Designing a nanobody against an RNA polymerase sigma factor

The target is an RNA polymerase sigma factor from Lachnospiraceae, or possibly one domain of it. Sigma factors direct bacterial RNA polymerase to promoters. The site is a mostly helical surface where acidic side chains lie beside hydrophobic ones, and the binder is a nanobody (VHH) of 120 residues.

Target sequence: MAEEEKLLMRLKNRKRNAIDEAIEVYTPYLSTVLYNMLGNRLPKEDIEEILSDVFVTLWKNADTIDLEKGTLRAYLAAVARNFALKN

Starting nanobody: QVKLQQSGGGLVQPGGSLRLSCAASESSRSILRMGWYRQAPGNQRELVATISMFGSLNYADSVKGRFTISRDNAKNTVYLQMNNLEPGDTAVYYCNLKPLLRTSDNDNYWGQGTQVTVSS

Predicted structure:
């Protein structure tokens, strides 16, 4: 909660180390989400491109994220699932 | 912004070995994939090997079993160990870096190239 709020504020301020932290914190979880959905259909390289797109989306849209409506973890999982469904 | 410095290469006899290195500088902490491509005269640049931030490996069929890609995350450096070299491996080898955070359509970085020549 407080950790996600601090991380999101640093992302909104375009601190590059914030995106590195987000990648480190959320990659294990998001990888699991994506491989559960796509692991039998796509090679790892393609799944990793989708994971890349999730973090690009976080970086580009940080200003629009509202943690009163949900967690950053839940936001990222939703973005990942949306990209996975388009494949 | 990201600079790739390649080293290694040179002239080697068939059956010999070489090791290529590629070090990434500044602003490269979030690297999705690094790897090696090669281009022989008159040919298009082709993939040789890549390694992702998750450890996934991809090799061209022509080099499988002979080449090994590896990465030192602490140094942001990728290596290509090339064994049992053949004359068909003769080419300019280019290091490639694809950052995780892409800011535009131009989001691949290339090294300067190093010549590998396999000849008697």
């Amino acid at each position: 909660m407080a950790e996600e709020e601090k991380l999101l504020m640093r992302l909104k301020n375009r601190k590059r180390n914030a995106i590195d932290e987000a990648i480190e914190v959320y990659t294990p979880y998001l990888s699991t989400v994506l491989y559960n959905m796509l692991g039998n259909r796509l090679p790892k390289e393609d799944i990793e491109e989708i994971l890349s797109d999730v973090f690009v989306t976080l970086w580009k849209n940080a200003d629009t994220i509202d943690l009163e409506k949900g967690t950053l973890r839940a936001y990222l999982a939703a973005v990942a699932r949306n990209f996975a469904l388009k494949n | 912004q990201v600079k790739l410095q390649q080293s290694g290469g040179g002239l080697v006899q068939p059956g010999g070995s070489l090791r290529l290195s590629c070090a990434a500088s500044e602003s490269s902490r979030s690297i999705l994939r690094m790897g090696w491509y090669r281009q022989a005269p008159g040919n298009q640049r082709e993939l040789v090997a890549t390694i992702s931030m998750f450890g996934s490996l991809n090799y061209a069929d022509s080099v499988k079993g002979r080449f090994t890609i590896s990465r030192d995350n602490a140094k942001n450096t990728v290596y290509l160990q090339m064994n049992n070299l053949e004359p068909g491996d003769t080419a300019v080898y280019y290091c490639n870096l694809k950052p995780l955070l892409r800011t535009s359509d131009n989001d691949n970085y290339w090294g300067q190239g190093t010549q590998v020549t396999v000849s008697s």

Residues are numbered sequentially along each chain, without an antibody numbering scheme. Every substitution is in the binder and is made on the running best. All structures and changes in binding here are computed, not measured.

Step 1. Problem: How does R29D/S52T/L100G fare? Binder R29 in CDR1 forms a salt bridge with target D20, binder S52 in CDR2 hydrogen-bonds to target E48, and binder L100 in CDR3 rests against the target's own S52. Solution: The variant underperforms in silico, so the starting design stays. The model cannot place it reliably on the target. An aspartate could repel target D20, and glycine gives up the leucine's hydrophobic surface, but the effects cannot be separated.

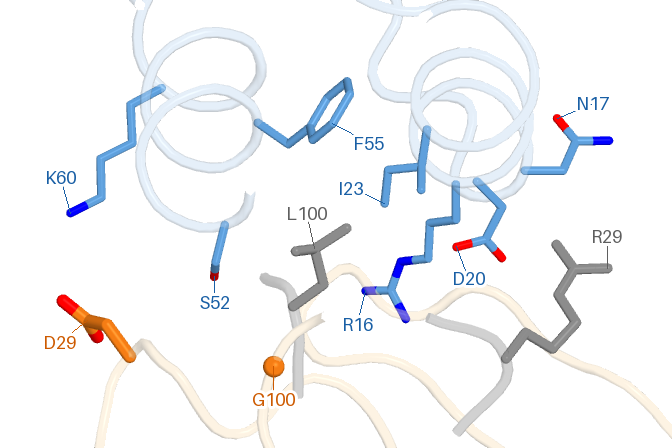
Binder substitutions L100G and R29D near target R16, D20, I23 and S52, with old side chains in gray, new ones in orange and target residues in blue. In every panel, a dashed line is a polar contact in that particular model; some don't hold up in repeat predictions, and the text doesn't count them.

Step 2. Problem: What comes of N58K/R102P? Binder N58 in CDR2 hydrogen-bonds to target E45, while binder R102 in CDR3 forms salt bridges with target E49 and D53. Solution: This is a better predicted binder and becomes the running best. Neither new residue holds a lasting contact, and binder R29 now lies near the like charge of target R16, so the contacts do not explain the gain. Proline may restrain CDR3 usefully, or lysine may suit the acidic surroundings.

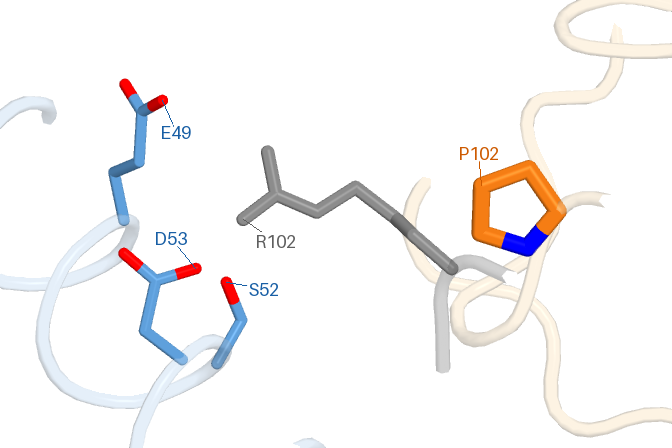
Binder substitution R102P with target E49, S52 and D53.

Step 3. Problem: What does S30N/F54K do? Binder S30 in CDR1 hydrogen-bonds to target D20, and binder F54 in CDR2 lies against target T27, E48, L51 and S52. Solution: The variant is far less likely to bind, by the model, and is dropped. No dependable binding position emerges. A charged lysine is plausibly a poor replacement for a ring in this partly hydrophobic patch, although the asparagine may share the blame.

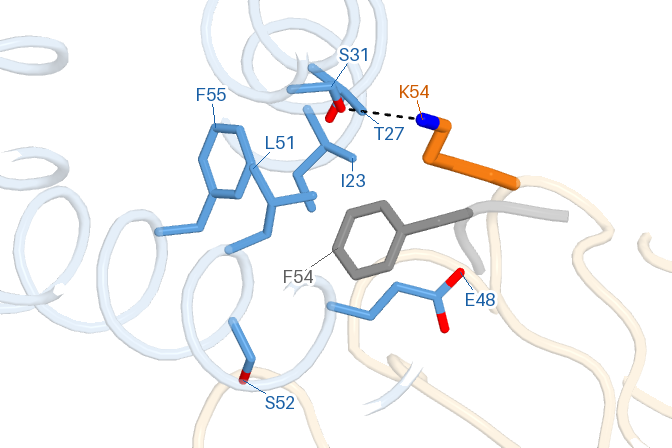
Binder substitution F54K among target I23, T27, E48, L51 and S52.

Step 4. Problem: How does R29Y/S52N/N108D compare? Binder R29 sits close to the similarly charged target R16, binder S52 hydrogen-bonds to target E48, and binder N108 in CDR3 has no regular partner on the target. Solution: It outperforms the running best in silico, and all three substitutions are kept. Binder Y29 lies against target R16, binder N52 preserves the bond to target E48, and binder D108 stays out of contact. Trading charge repulsion for an aromatic ring beside arginine is a likely reason, though Y29 is not tested alone.

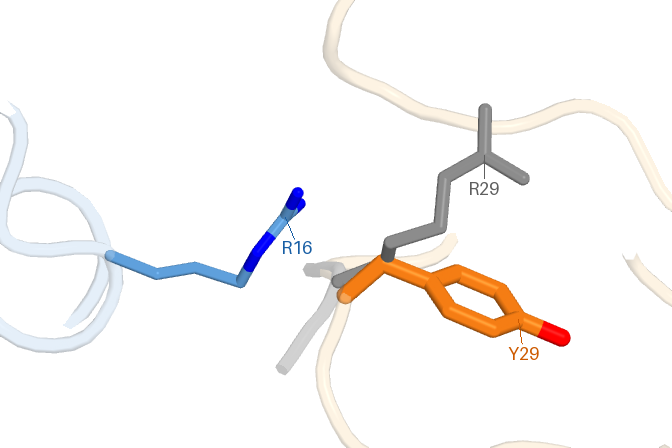
Binder substitution R29Y beside target R16.

Step 5. Problem: What is the effect of M53Y? Binder M53 in CDR2 leans on target I23. Solution: The substitution is expected to help and is carried forward. Binder Y53 keeps the contact with target I23 and adds a hydrogen bond to target D20. In CDR3, binder L100 shifts from target V56 to I23, and binder P102 takes up the V56 contact. Tyrosine probably suits this spot because its ring can meet a hydrophobic residue while its hydroxyl reaches an acidic one.

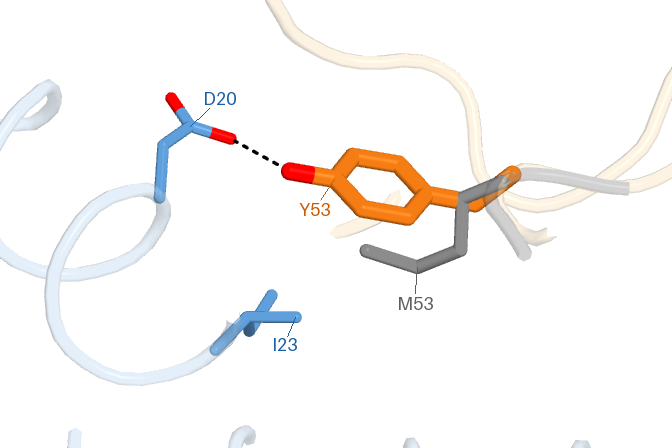
Binder substitution M53Y with target D20 and I23.

Step 6. Problem: What happens with L32Y/F54N/L101Q? Binder L32 in CDR1 touches target S52, binder F54 covers target E48 and L51, and binder L101 in CDR3 nestles against target R16, I19 and W59. Solution: The result is a much poorer predicted binder and is discarded. Its placement on the target is uncertain. Polar amides replace hydrophobic side chains at binder positions 54 and 101, and tyrosine may crowd position 32; any of these could be responsible.

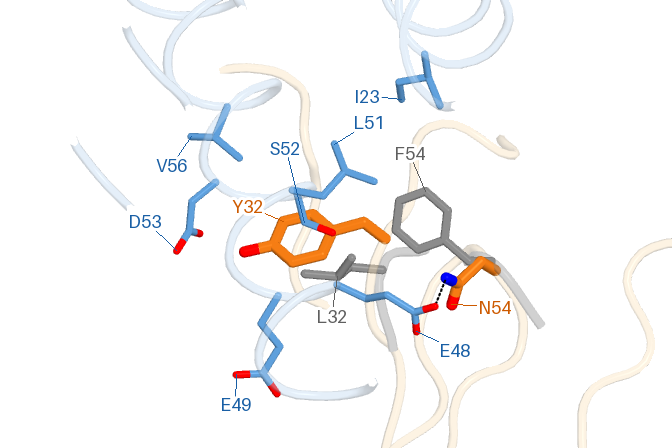
Binder substitutions L32Y and F54N facing target E48, L51, S52 and V56.

Step 7. Problem: How does S30Y fare? The small hydroxyl side chain of binder S30 hydrogen-bonds to target D20. Solution: Predicted binding is about the same, and the running best stands. Binder Y30 rests on target I19 and D20 without the serine's hydrogen bond. Binder K98 gains salt bridges to target E49 and D53, and binder L100 moves from target I23 to I19, but binder L101 loses target I19 and W59. The gains and losses appear to cancel.

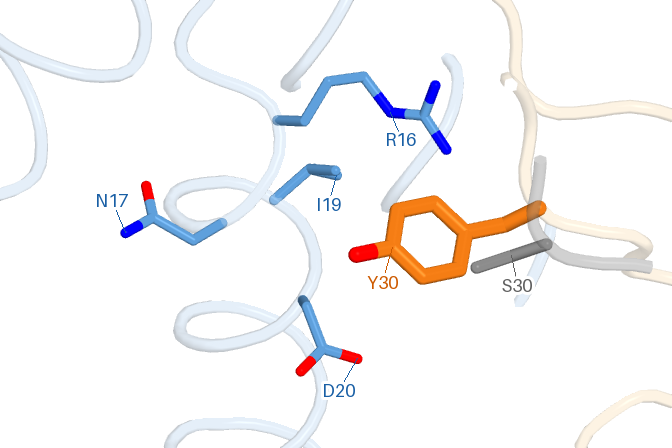
Binder substitution S30Y near target R16, I19 and D20.

Step 8. Problem: What follows from L32H/S56K/P102F? Binder L32 contacts target S52, binder S56 in CDR2 hydrogen-bonds to target E48, and binder P102 sits against target V56. Solution: The variant underperforms badly in silico and is set aside. The model finds no convincing arrangement for the complex. Lysine might look well matched to the nearby acids, but it is much longer than serine, and the other substitutions change both shape and loop stiffness. The cause remains unresolved.

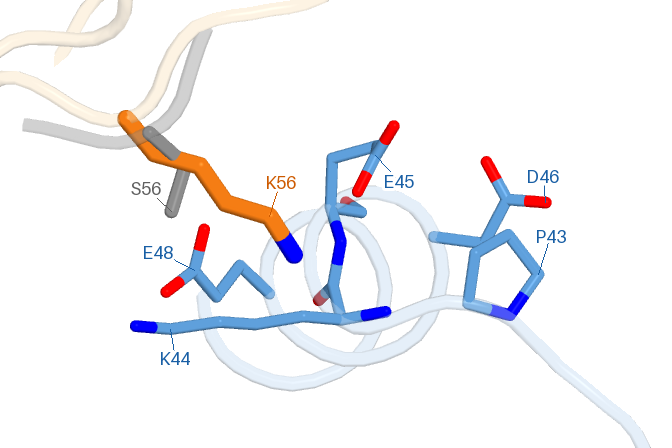
Binder substitution S56K near target K44, E45, D46 and E48, with the variant laid onto the earlier design's pose.

Step 9. Problem: What does K98Y change? In the running best, binder K98 in CDR3 makes no persistent contact with the target. Solution: It is expected neither to help nor to hurt, so the lysine stays. Binder Y98 only grazes target D53 and V56. Binder S27 and S30 gain hydrogen bonds to target R16, and binder F54 reaches target I23. Meanwhile binder L100 leaves target I23, and binder L101 leaves target I19 and W59, so contacts seem merely to be redistributed.

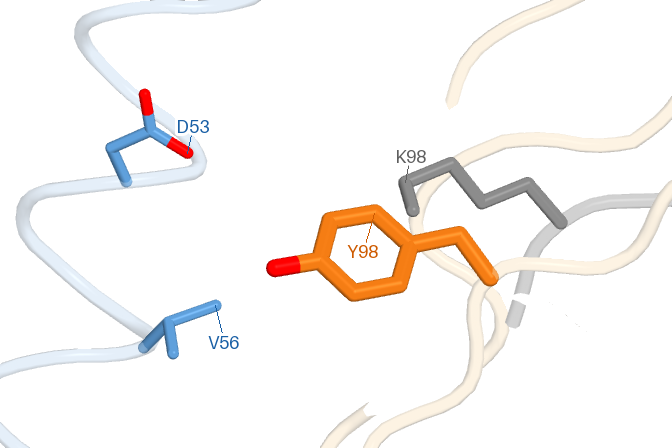
Binder substitution K98Y with target D53 and V56.

Step 10. Problem: What is the result of P102G? The ring of binder P102 lies against target V56. Solution: The variant is less likely to bind, by the model, and proline is retained. Binder G102 keeps no stable contact with the target. Glycine removes a nonpolar surface and frees the backbone, so the cost probably comes from lost packing, a looser CDR3 or both.

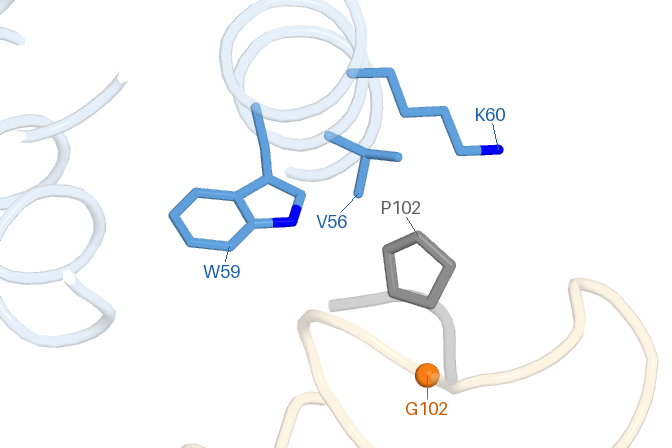
Binder substitution P102G near target V56, W59 and K60.

Step 11. Problem: How does S30A compare? Binder S30 offers its hydroxyl to target D20 in a hydrogen bond. Solution: This substitution is expected to hurt and is not kept. Binder A30 no longer engages the target. Alanine is serine without the hydroxyl, which suggests that the bond is useful. Tyrosine also gave it up in step 7, but brought new packing that alanine cannot supply.

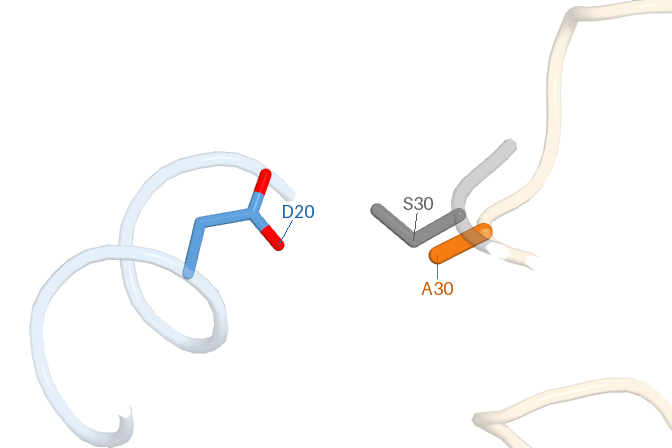
Binder substitution S30A beside target D20.

Step 12. Problem: What comes of R33Y/S56N/L100K? Binder R33 in CDR1 forms a salt bridge with target E49, binder S56 hydrogen-bonds to target E48, and binder L100 touches target I23. Solution: The model rates this a far poorer binder, leaving the running best unchanged. It yields no trustworthy complex. Removing a positive charge from beside an acid and adding one beside a hydrophobic residue could each be costly, and the asparagine's part is unknown.

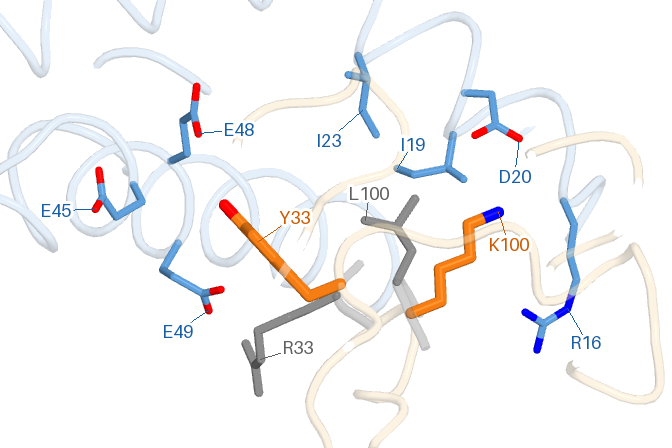
Binder substitutions L100K and R33Y near target I19, I23, E48 and E49, with the variant laid onto the earlier design's pose.

Step 13. Problem: What happens with S30Y/L101T? Binder S30 hydrogen-bonds to target D20, and binder L101 lies against target R16, I19 and W59. Solution: The pair outperforms the running best in silico and takes its place. Binder Y30 hydrogen-bonds to target D20 and the backbone of target R16, and rests against target I19, D20 and W59, which binder T101 only brushes. Binder K98 forms salt bridges with target E49 and D53, while binder L100 loses target I23 and binder P102 loses target V56. Since S30Y alone was neutral, threonine makes the difference in this pairing, probably by freeing space that the leucine occupied for the tyrosine.

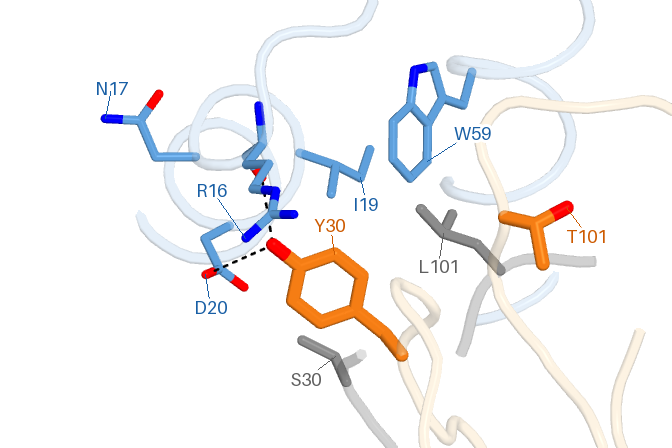
Binder substitutions S30Y and L101T with target R16, I19, D20 and W59.

Step 14. Problem: How does F54W/K98M/P99D fare? Binder F54 contacts target E48 and L51, binder K98 forms salt bridges with target E49 and D53, and binder P99 in CDR3 has no consistent target contact. Solution: It is a poorer predicted binder and is dropped. Binder W54 spreads over target I23, E48, L51 and F55, and binder Y29 gains hydrogen bonds to the backbone of target R14 and R16. However, binder M98 only skims the target, D99 finds no partner, and binder P102 and N106 lose target W59 and V56, respectively. The lost salt bridges and added negative charge near an acidic surface may outweigh the broader packing.

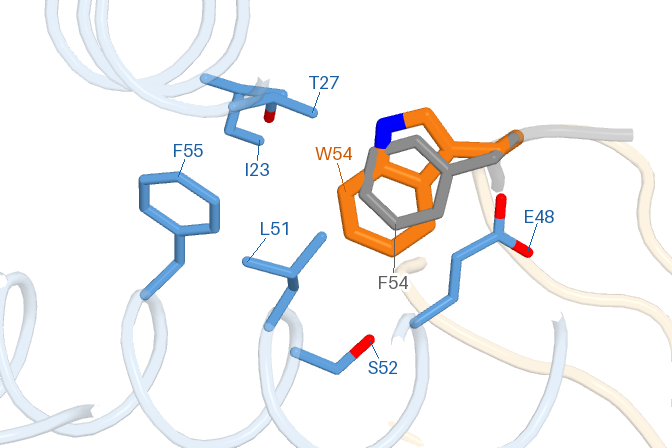
Binder substitution F54W among target I23, E48, L51 and F55.

Step 15. Problem: What does F54L do? The ring of binder F54 covers target E48 and L51. Solution: The variant performs about equally in silico, and phenylalanine stays. Binder L54 touches target E48 but not L51. Binder Y30 gains target I23 while losing its bond to the backbone of target R16, and binder Y53 and K98 both reach target S52, with K98 no longer lying against target E49. An aromatic ring therefore seems dispensable at position 54 when another hydrophobic side chain replaces it.

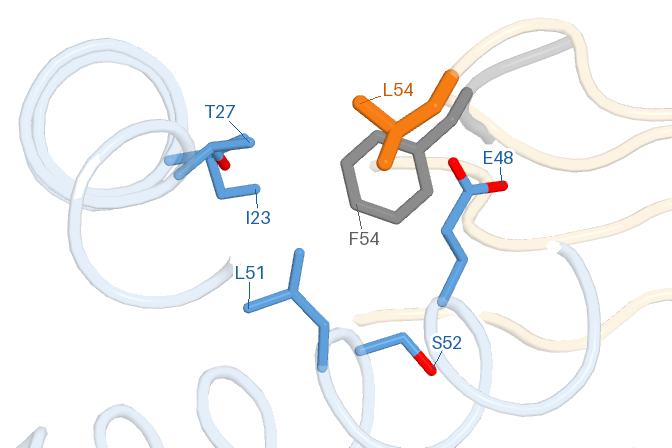
Binder substitution F54L near target I23, E48 and L51.

Step 16. Problem: What is the effect of N52R/Y53F/T103F? Binder N52 hydrogen-bonds to target E48, binder Y53 bonds to target D20 and touches I23, and binder T103 in CDR3 has no sustained target contact. Solution: By the model, the variant is much less likely to bind, and it is discarded. No reliable docking is found. Phenylalanine lacks the hydroxyl that reached target D20, and arginine may be too long for position 52, but neither explanation is tested separately from T103F.

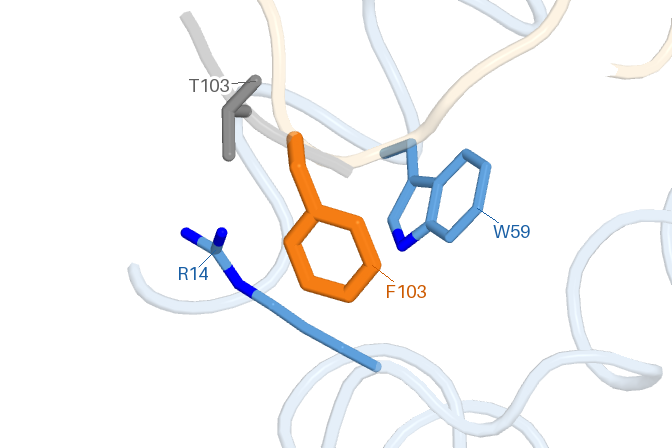
Binder substitution T103F near target R14 and W59, with the variant laid onto the earlier design's pose.

Step 17. Problem: How does Y30F/L32I compare? Binder Y30 hydrogen-bonds to target D20 and the R16 backbone while lying against target I19, D20 and W59, and binder L32 contacts target S52. Solution: These substitutions are expected to hurt greatly and are not kept. Binder F30 rests on target D20 and I23 without hydrogen bonds, and binder I32 makes only glancing contact with target S52 and V56. Binder K98 loses its salt bridge to target E49, and new contacts from binder F54, S56 and T101 do not compensate. The missing hydroxyl is a likely cause, though isoleucine's different branching may contribute.

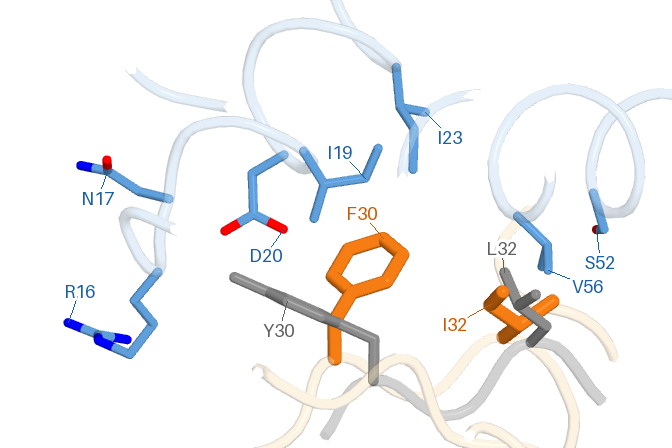
Binder substitutions Y30F and L32I with target R16, I19, D20, I23, S52 and V56.

The overall best is the design from step 13, carrying R29Y/S30Y/S52N/M53Y/N58K/L101T/R102P/N108D. It is a far better predicted binder than the start, and its interface is modelled with confidence.

Final nanobody: QVKLQQSGGGLVQPGGSLRLSCAASESSYYILRMGWYRQAPGNQRELVATINYFGSLKYADSVKGRFTISRDNAKNTVYLQMNNLEPGDTAVYYCNLKPLTPTSDNDDYWGQGTQVTVSS

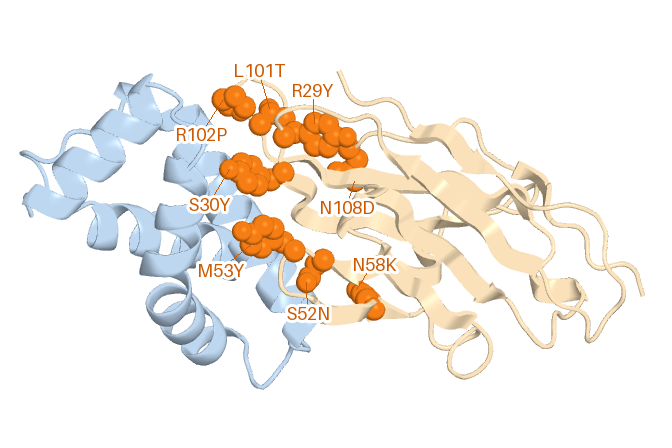
The whole final complex, with the target in pale blue, the binder in pale orange and side chains that differ from the start as orange spheres.

For this target, the predictions favor tyrosines at binder positions 30 and 53, where hydrogen bonds to target D20 combine with packing against target I19 and W59 or I23. Y30 is favored together with the smaller T101. They also favor hydrophobic side chains at binder position 54, by target E48 and L51, where phenylalanine and leucine do about equally well. In the best model, binder L32 meets target S52, L100 covers target I19, V56 and W59, and N106 touches target V56. Binder P102, preferred over glycine, lies against target R14 and W59.

Along the acidic stretch, the favored design places compact hydrogen-bond donors, binder N52 and S56, at target E48. It pairs binder R33 with target E49, K58 with target D46, and K98 with target E49 and D53, although K98 was replaceable before those bridges formed.

The predictions argue against alanine at binder position 30 and glycine at 102. More tentatively, because the evidence comes from combined substitutions, they disfavor positive charge beside target R16, polar or charged residues at binder positions 54 and 100, replacing L32, and removing either the hydroxyls of Y30 and Y53 or the positive charges facing target E49.